The target is the site-specific recombinase XerD from Anaerostipes hadrus.

Target sequence: MDECKNLYSPDGIRSYTTNIIIGLLWSTGMRPSEPVNLLNEDVDFKNNTLHIRKTKFSKERYIPIHKSVTEQLCSYHQWIEEKLGLKSSKDPFFYTTGGQKID

Starting minibinder sequence: MPNLEFSDELKKRFPKVVRQTKRLLKELGKGEPLPLHSVEVDKDGKEFDIIYYDLNGNLRRKHVKVEN

Structure prediction before any mutation:
């Protein structure tokens, strides 16, 4: 976690995003391309699950996550809304420097 | 291991998948549900895979047809 905060990130967004994504990849075994395509509606804070809509061969994947991971995602989302303004269900979940969608 | 909860969308769109997943995880775990890694639902919603951790902690996949 702390090593990602050393990345050059003038507004702090890229650093925080990178830290959360690395933890997510480790805890879930997601492919690296999957977090970058998450929308806010794909993160179910109530039921501690992620929905992956665009998998190979058009399958849908649902990944349960630990409550501690959900809490980290929730804190990140709230921080993003404080920085960038309120987001809608169809907006990206993860952002980079300048409030752009991460790629 | 994560708690066995299902997203509201999965419960609404594929209630039989949820029911069958819970049953299968319990059967495979001999009465105690095995931890679920993920569920992959096929395009037509008639078949799905459960990806789960077996009793030795190894990741396994089981292909399942949705019951009538």
């Amino acid at each position: 976690m702390d090593e990602c905060k050393n990345l050059y990130s003038p507004d702090g967004i890229r650093s925080y995003t990178t830290n959360i994504i690395i933890g997510l990849l480790w805890s879930t075994g997601m492919r690296p391309s999957e977090p970058v395509n998450l929308l806010n509606e794909d993160v179910d804070f109530k039921n501690n699950t992620l929905h992956i809509r665009k998998t190979k061969f058009s399958k849908e994947r649902y990944i349960p996550i630990h409550k501690s991971v959900t809490e980290q995602l929730c804190s990140y989302h709230q921080w993003i809304e404080e920085k960038l303004g309120l987001k809608s269900s169809k907006d990206p979940f993860f952002y980079t420097t300048g409030g752009q969608k991460i790629d | 291991m994560p708690n066995l909860e299902f997203s509201d969308e999965l419960k609404k769109r594929f209630p039989k998948v949820v029911r069958q997943t819970k049953r299968l995880l319990k059967e495979l775990g001999k009465g105690e549900p095995l931890p679920l890694h993920s569920v992959e639902v096929d395009k037509d919603g008639k078949e799905f895979d459960i990806i789960y951790y077996d009793l030795n902690g190894n990741l396994r996949r089981k292909h399942v047809k949705v019951e009538n």

All structures and outcomes here are computed predictions of the binding interface, not measurements.

Q: Do the binder's loop mutations Glu5 to Ser and Phe6 to Ser improve predicted binding over the starting design?

A: No, it is on a par. Neither design settles into a reliable position on the target, so there are no contacts to compare. The start remains the running best.

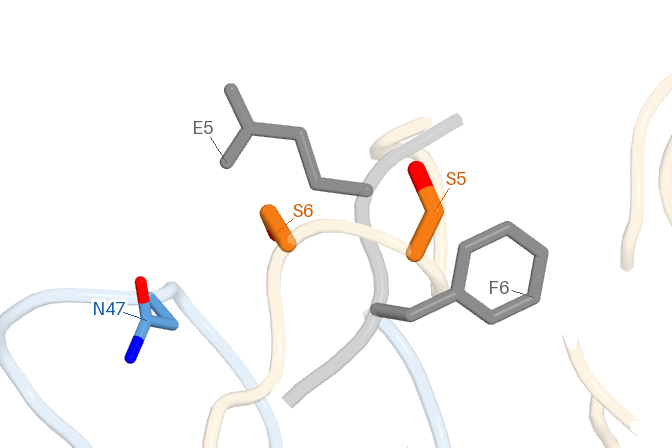
Glu5 to Ser and Phe6 to Ser near target Asn47, with the old binder laid onto the new pose, old side chains gray, new ones orange and the target blue. These views use one predicted model apiece and draw its polar contacts as dashes; a bond that most other predictions lack is treated as absent in the text.

Q: What is the predicted consequence of Asp8 to Phe with Lys11 to Glu, in the binder's first helix?

A: Reduced binding. Placement remains uncertain, so contacts cannot explain the decline. Both mutations are dropped.

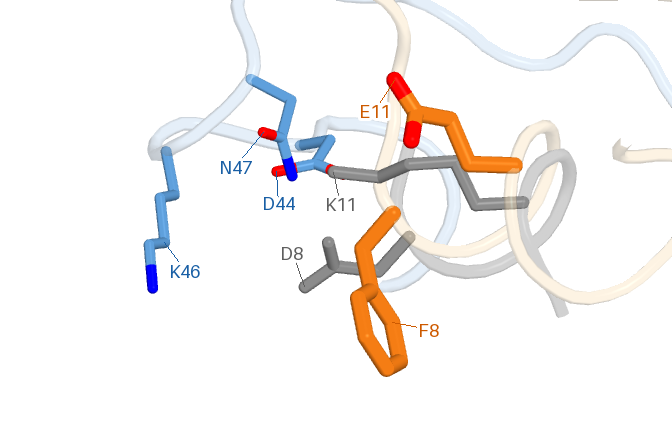
Asp8 to Phe and Lys11 to Glu, with target Asp44, Lys46 and Asn47.

Q: True or false: Glu9 to Asp, in that helix, boosts predicted affinity.

A: True, it rises greatly. The binder now docks convincingly, with Asp9 resting against target Tyr62 and hydrogen-bonding to it. The shorter side chain may position its carboxylate better, despite the like charge of nearby target Glu60. This becomes the running best.

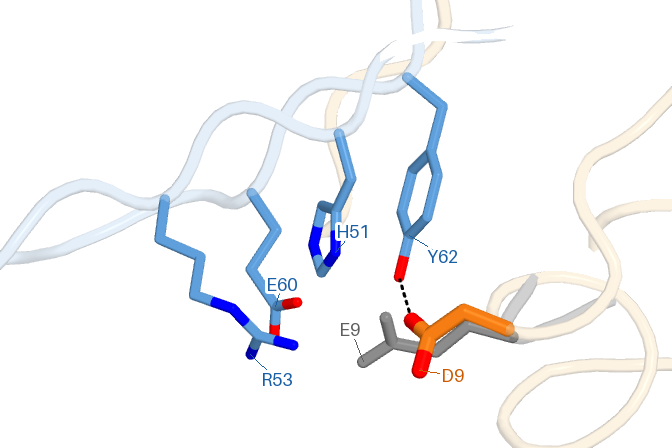
Glu9 to Asp, with target His51, Arg53, Glu60 and Tyr62.

Q: Does Glu40 to Pro, in the binder's first strand, improve predicted binding over the running best?

A: No, it declines sharply. Glu40 lay against target Lys59 and Arg61, forming a salt bridge with the latter; with proline, no dependable pose remains. Proline probably distorts the strand that pairs with the target's backbone. Glu40 stays.

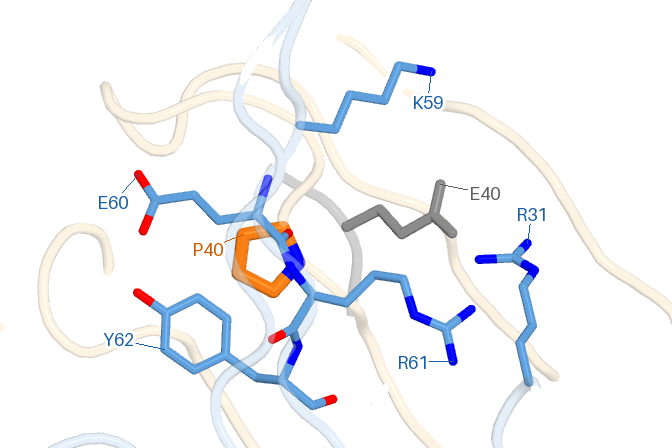
Glu40 to Pro, laid onto the earlier pose, with target Lys59, Glu60, Arg61 and Tyr62.

Q: What happens to predicted binding with Ser38 to Thr and Glu40 to Lys?

A: It is greatly reduced, and docking becomes uncertain. Lysine may be repelled by target Lys59 and Arg61, while threonine may crowd target Ile63, which Ser38 touched. Their effects cannot be separated, and neither is kept.

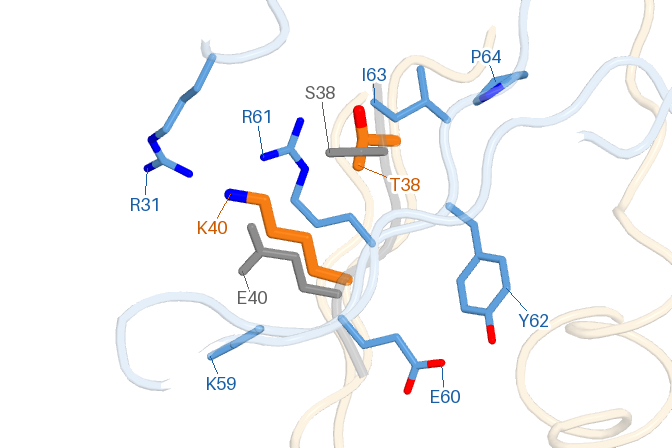
Ser38 to Thr and Glu40 to Lys, with target Lys59, Arg61 and Ile63.

Q: True or false: the loop mutation Ser7 to Asn raises predicted affinity.

A: False; it stays about level. Ser7 touched target Asp44 and Thr49. Asn7 hydrogen-bonds to Thr49 and reaches target Tyr62, and binder Asp9 gains contact with target His51. Losing the Asp44 contact may offset these gains. The running best stands.

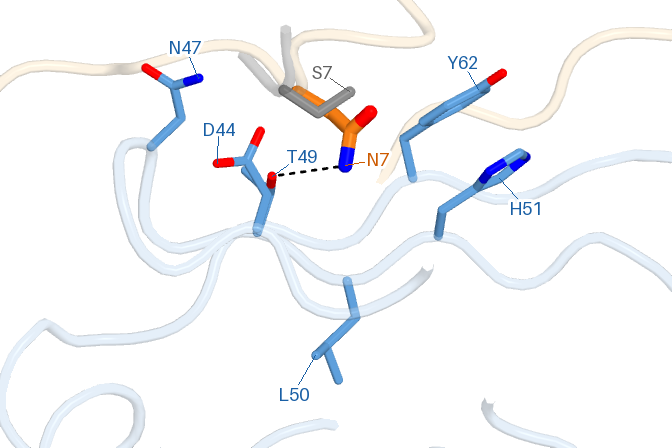
Ser7 to Asn, with target Asp44, Thr49, His51 and Tyr62.

Q: Is Phe6 to Leu predicted to bind better than the running best?

A: No, binding declines. Both side chains only graze target Asn47 and Thr49, so the effect may be indirect. Binder Ser7 gains a backbone hydrogen bond to Thr49, but binder Glu5 loses its contact with Asn47 and its hydrogen bond to target Asn48. Phe6 stays.

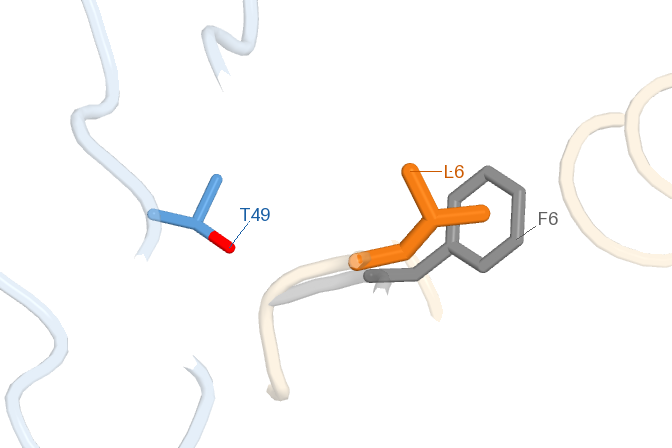
Phe6 to Leu, with target Thr49.

Q: How does Glu40 to Tyr affect predicted binding?

A: It reduces it. Tyrosine still touches target Arg61 but gives up the salt bridge and the contact with target Lys59, which binder Asp42 picks up. A bulky ring may fit these basic side chains less well than a flexible, polar chain. The mutation is dropped.

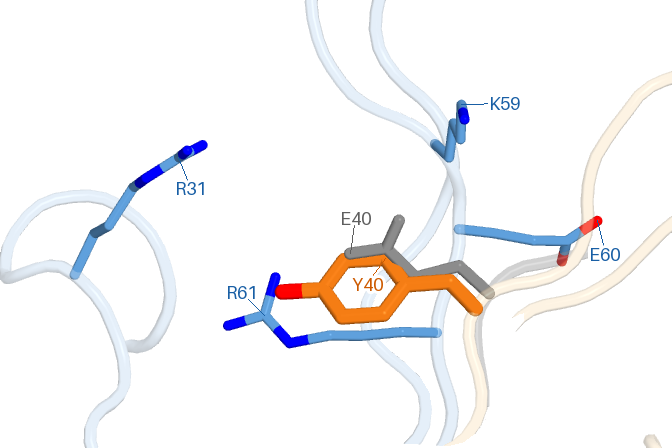
Glu40 to Tyr, with target Arg31, Lys59, Glu60 and Arg61.

Q: True or false: Glu5 to Met with Asp9 to Trp boosts predicted affinity.

A: False; it falls steeply, and the binder has no reliable placement. Hydrophobic side chains replace two acids that hydrogen-bonded to target Asn48 and Tyr62, respectively. Either loss could matter, as could tryptophan's bulk. Neither mutation is kept.

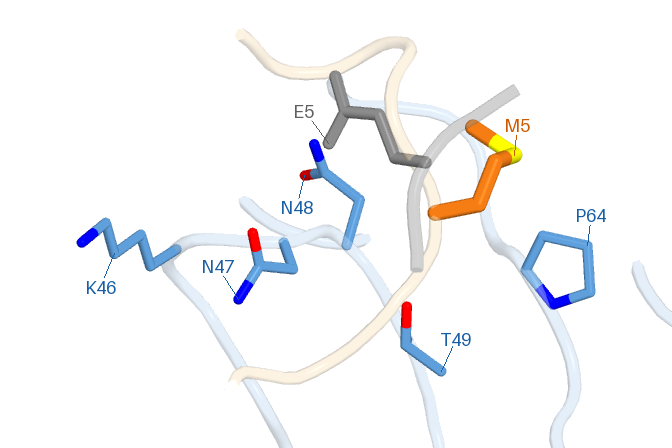
Glu5 to Met, with target Lys46, Asn47, Asn48 and Thr49.

Q: Do the strand mutations His37 to Ile and Val39 to Arg improve predicted binding?

A: No, it declines greatly, and the pose becomes uncertain. His37 only brushed target Thr28, Ile63 and Pro64, whereas Val39 made a backbone-to-backbone hydrogen bond with target Tyr62. Arginine may upset that pairing, though this design cannot isolate its effect. Both are dropped.

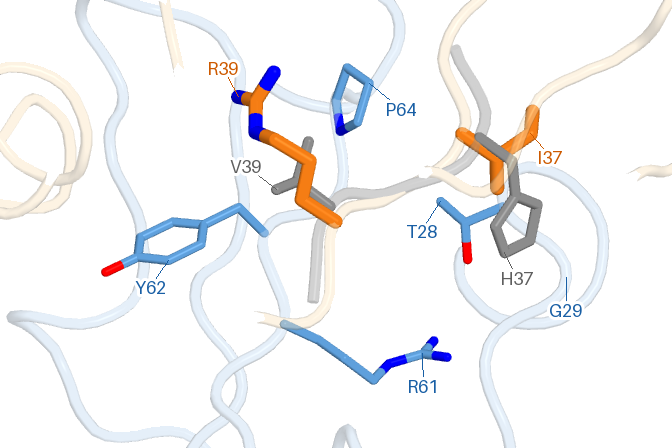
His37 to Ile and Val39 to Arg, laid onto the earlier pose, with target Thr28, Arg61, Tyr62 and Pro64.

Q: What is the predicted consequence of Leu10 to Met, in the first helix?

A: Enhanced binding. Both residues lie against target Tyr62, but now binder Phe14 touches it too. Flexible, unbranched methionine may let the helix settle more closely around the ring. Met10 joins Asp9 in the running best.

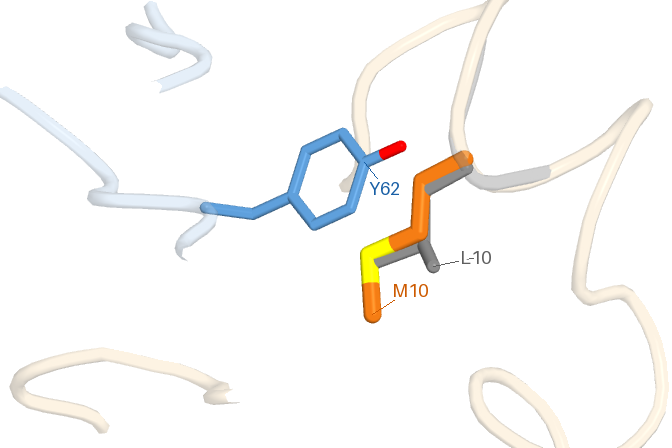
Leu10 to Met, with target Tyr62.

Q: True or false: the loop mutations Glu5 to Asp and Phe14 to Leu raise predicted affinity.

A: False; it drops sharply. Asp5 loses the hydrogen bond to target Asn48 and only skims target Asn47 and Thr49. Leu14 keeps target Tyr62 but loses target Glu60, and binder Asp9 no longer rests against Tyr62. Either smaller side chain could be responsible, and neither is kept.

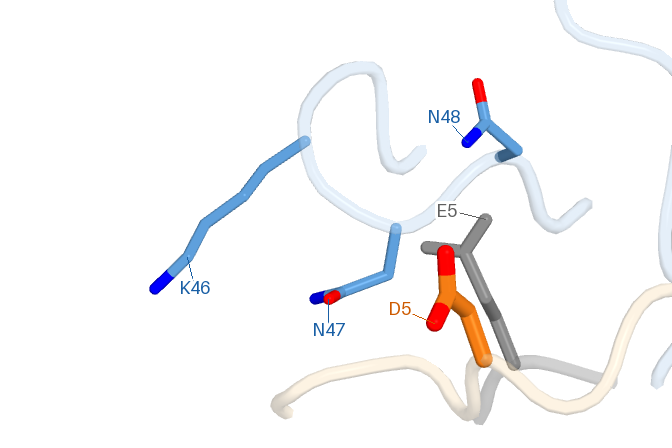
Glu5 to Asp, with target Lys46, Asn47 and Asn48.

Q: Does Glu40 to Asn improve predicted binding over the running best?

A: No, it declines greatly. Both residues touch target Lys59 and Arg61, so local contacts do not explain it. Farther away, binder Leu4 gains contact with target Thr49, Tyr62 and Pro64, but binder Glu5 loses its hydrogen bond to target Asn48, and binder Asp8 its links to target Lys46 and Asn47. The shorter side chain may shift the binder's seating. Glu40 stays.

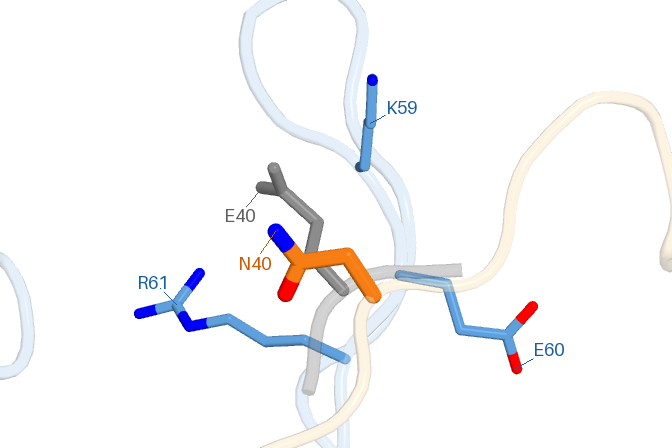
Glu40 to Asn, with target Lys59, Glu60 and Arg61.

Q: What does Phe14 to Leu alone do to predicted binding?

A: It greatly reduces it. Again position 14 loses target Glu60, and binder Asp9 stops resting against target Tyr62. This mutation is therefore enough to account for the earlier pair's decline. The broad aromatic ring probably spans both target residues better, and it is retained.

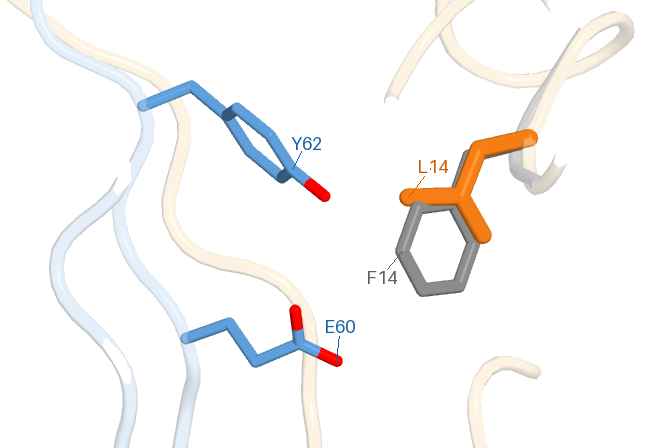
Phe14 to Leu, with target Glu60 and Tyr62.

Q: True or false: Ser7 to His with Glu40 to Gln boosts predicted affinity.

A: True, it goes up. Ser7 touched only target Asp44. His7 lies against target Asp42, Asp44, Thr49, Leu50, His51 and Tyr62, hydrogen-bonds to the backbone of target Glu41 and Asp42, and bonds to Thr49 through its own backbone. Gln40 keeps glutamate's length and its contacts with target Lys59 and Arg61.

Elsewhere, binder Phe6 gains a backbone hydrogen bond to target Asn47, while binder His37 loses a hydrogen bond to target Thr28. The contacts suggest histidine drives the gain, but neither mutation is tested alone. Both enter the running best.

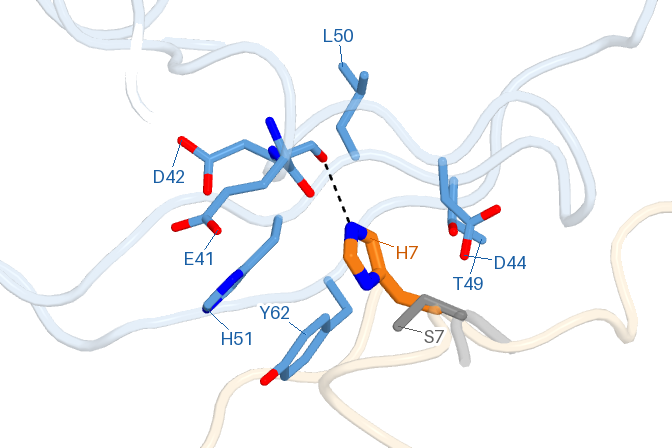
Ser7 to His, with target Glu41, Asp42, Asp44, Thr49, Leu50, His51 and Tyr62.

Q: Does His7 to Leu improve predicted binding over the running best?

A: No, it declines sharply. The binder adopts a different pose, in which Leu7 makes no lasting target contact. Leucine cannot supply histidine's side-chain hydrogen bonds, which probably help anchor this loop. His7 stays.

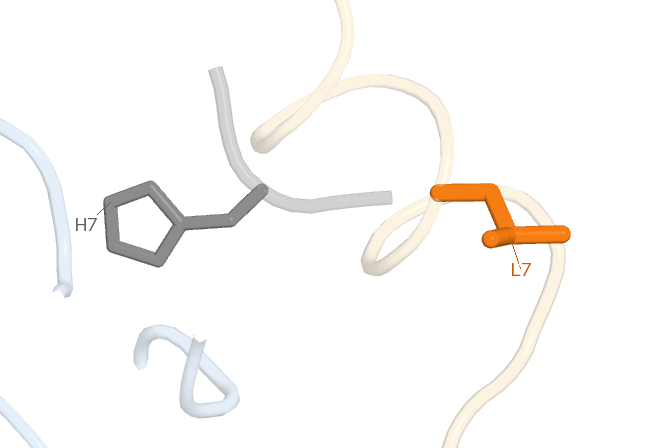
His7 to Leu, with the old binder laid onto the new pose and no target residue close enough to draw.

Q: What is the predicted consequence of Phe14 to Met with His37 to Tyr?

A: Reduced binding. Tyr37 gains a hydrogen bond to the backbone of target Thr28, and binder Lys43 gains one to that of target Lys56. However, Met14 loses target Glu60, as leucine did, and binder Val41 and Asp42 lose side-chain packing with target Tyr62 and Lys59, respectively. Removing the ring at 14 is a plausible cause, though not isolated here. Neither mutation is kept.

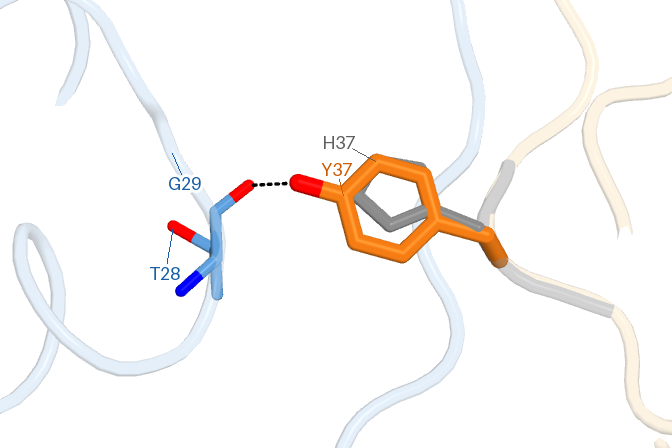
His37 to Tyr, with target Thr28 and Gly29.

The best design carries Ser7 to His, Glu9 to Asp, Leu10 to Met and Glu40 to Gln. It is predicted to bind far better than the start, with a well-defined interface.

Final sequence: MPNLEFHDDMKKRFPKVVRQTKRLLKELGKGEPLPLHSVQVDKDGKEFDIIYYDLNGNLRRKHVKVEN

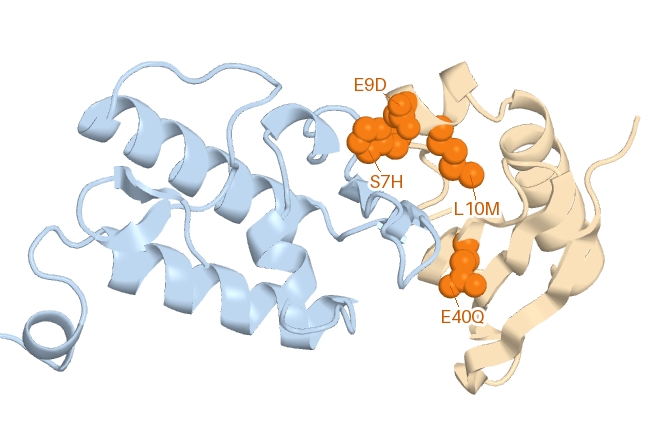
The whole final complex, with the target pale blue, the binder pale orange and the mutated side chains as orange spheres.

The predictions favor a binder that surrounds target Tyr62, using a short acid at position 9, a flexible hydrophobic residue at 10 and an aromatic ring at 14. They favor histidine at 7, whose polar ring both packs and hydrogen-bonds, with Glu5 and Phe6 retained beside it. Binder Val39 and Val41 pair with the backbone of target Tyr62 and Glu60, and position 40 suits a long, polar glutamate or glutamine against target Lys59 and Arg61. Salt bridges complete the modelled interface, joining binder Asp8, Arg13, Asp42 and Asp44 to target Lys46, Glu60, Lys59 and Lys54, respectively.

The predictions disfavor leucine at 6, 7 or 14, and proline, asparagine or tyrosine at 40. Tryptophan at 9, arginine at 39 and lysine at 40 also look risky, though each appears only alongside another mutation.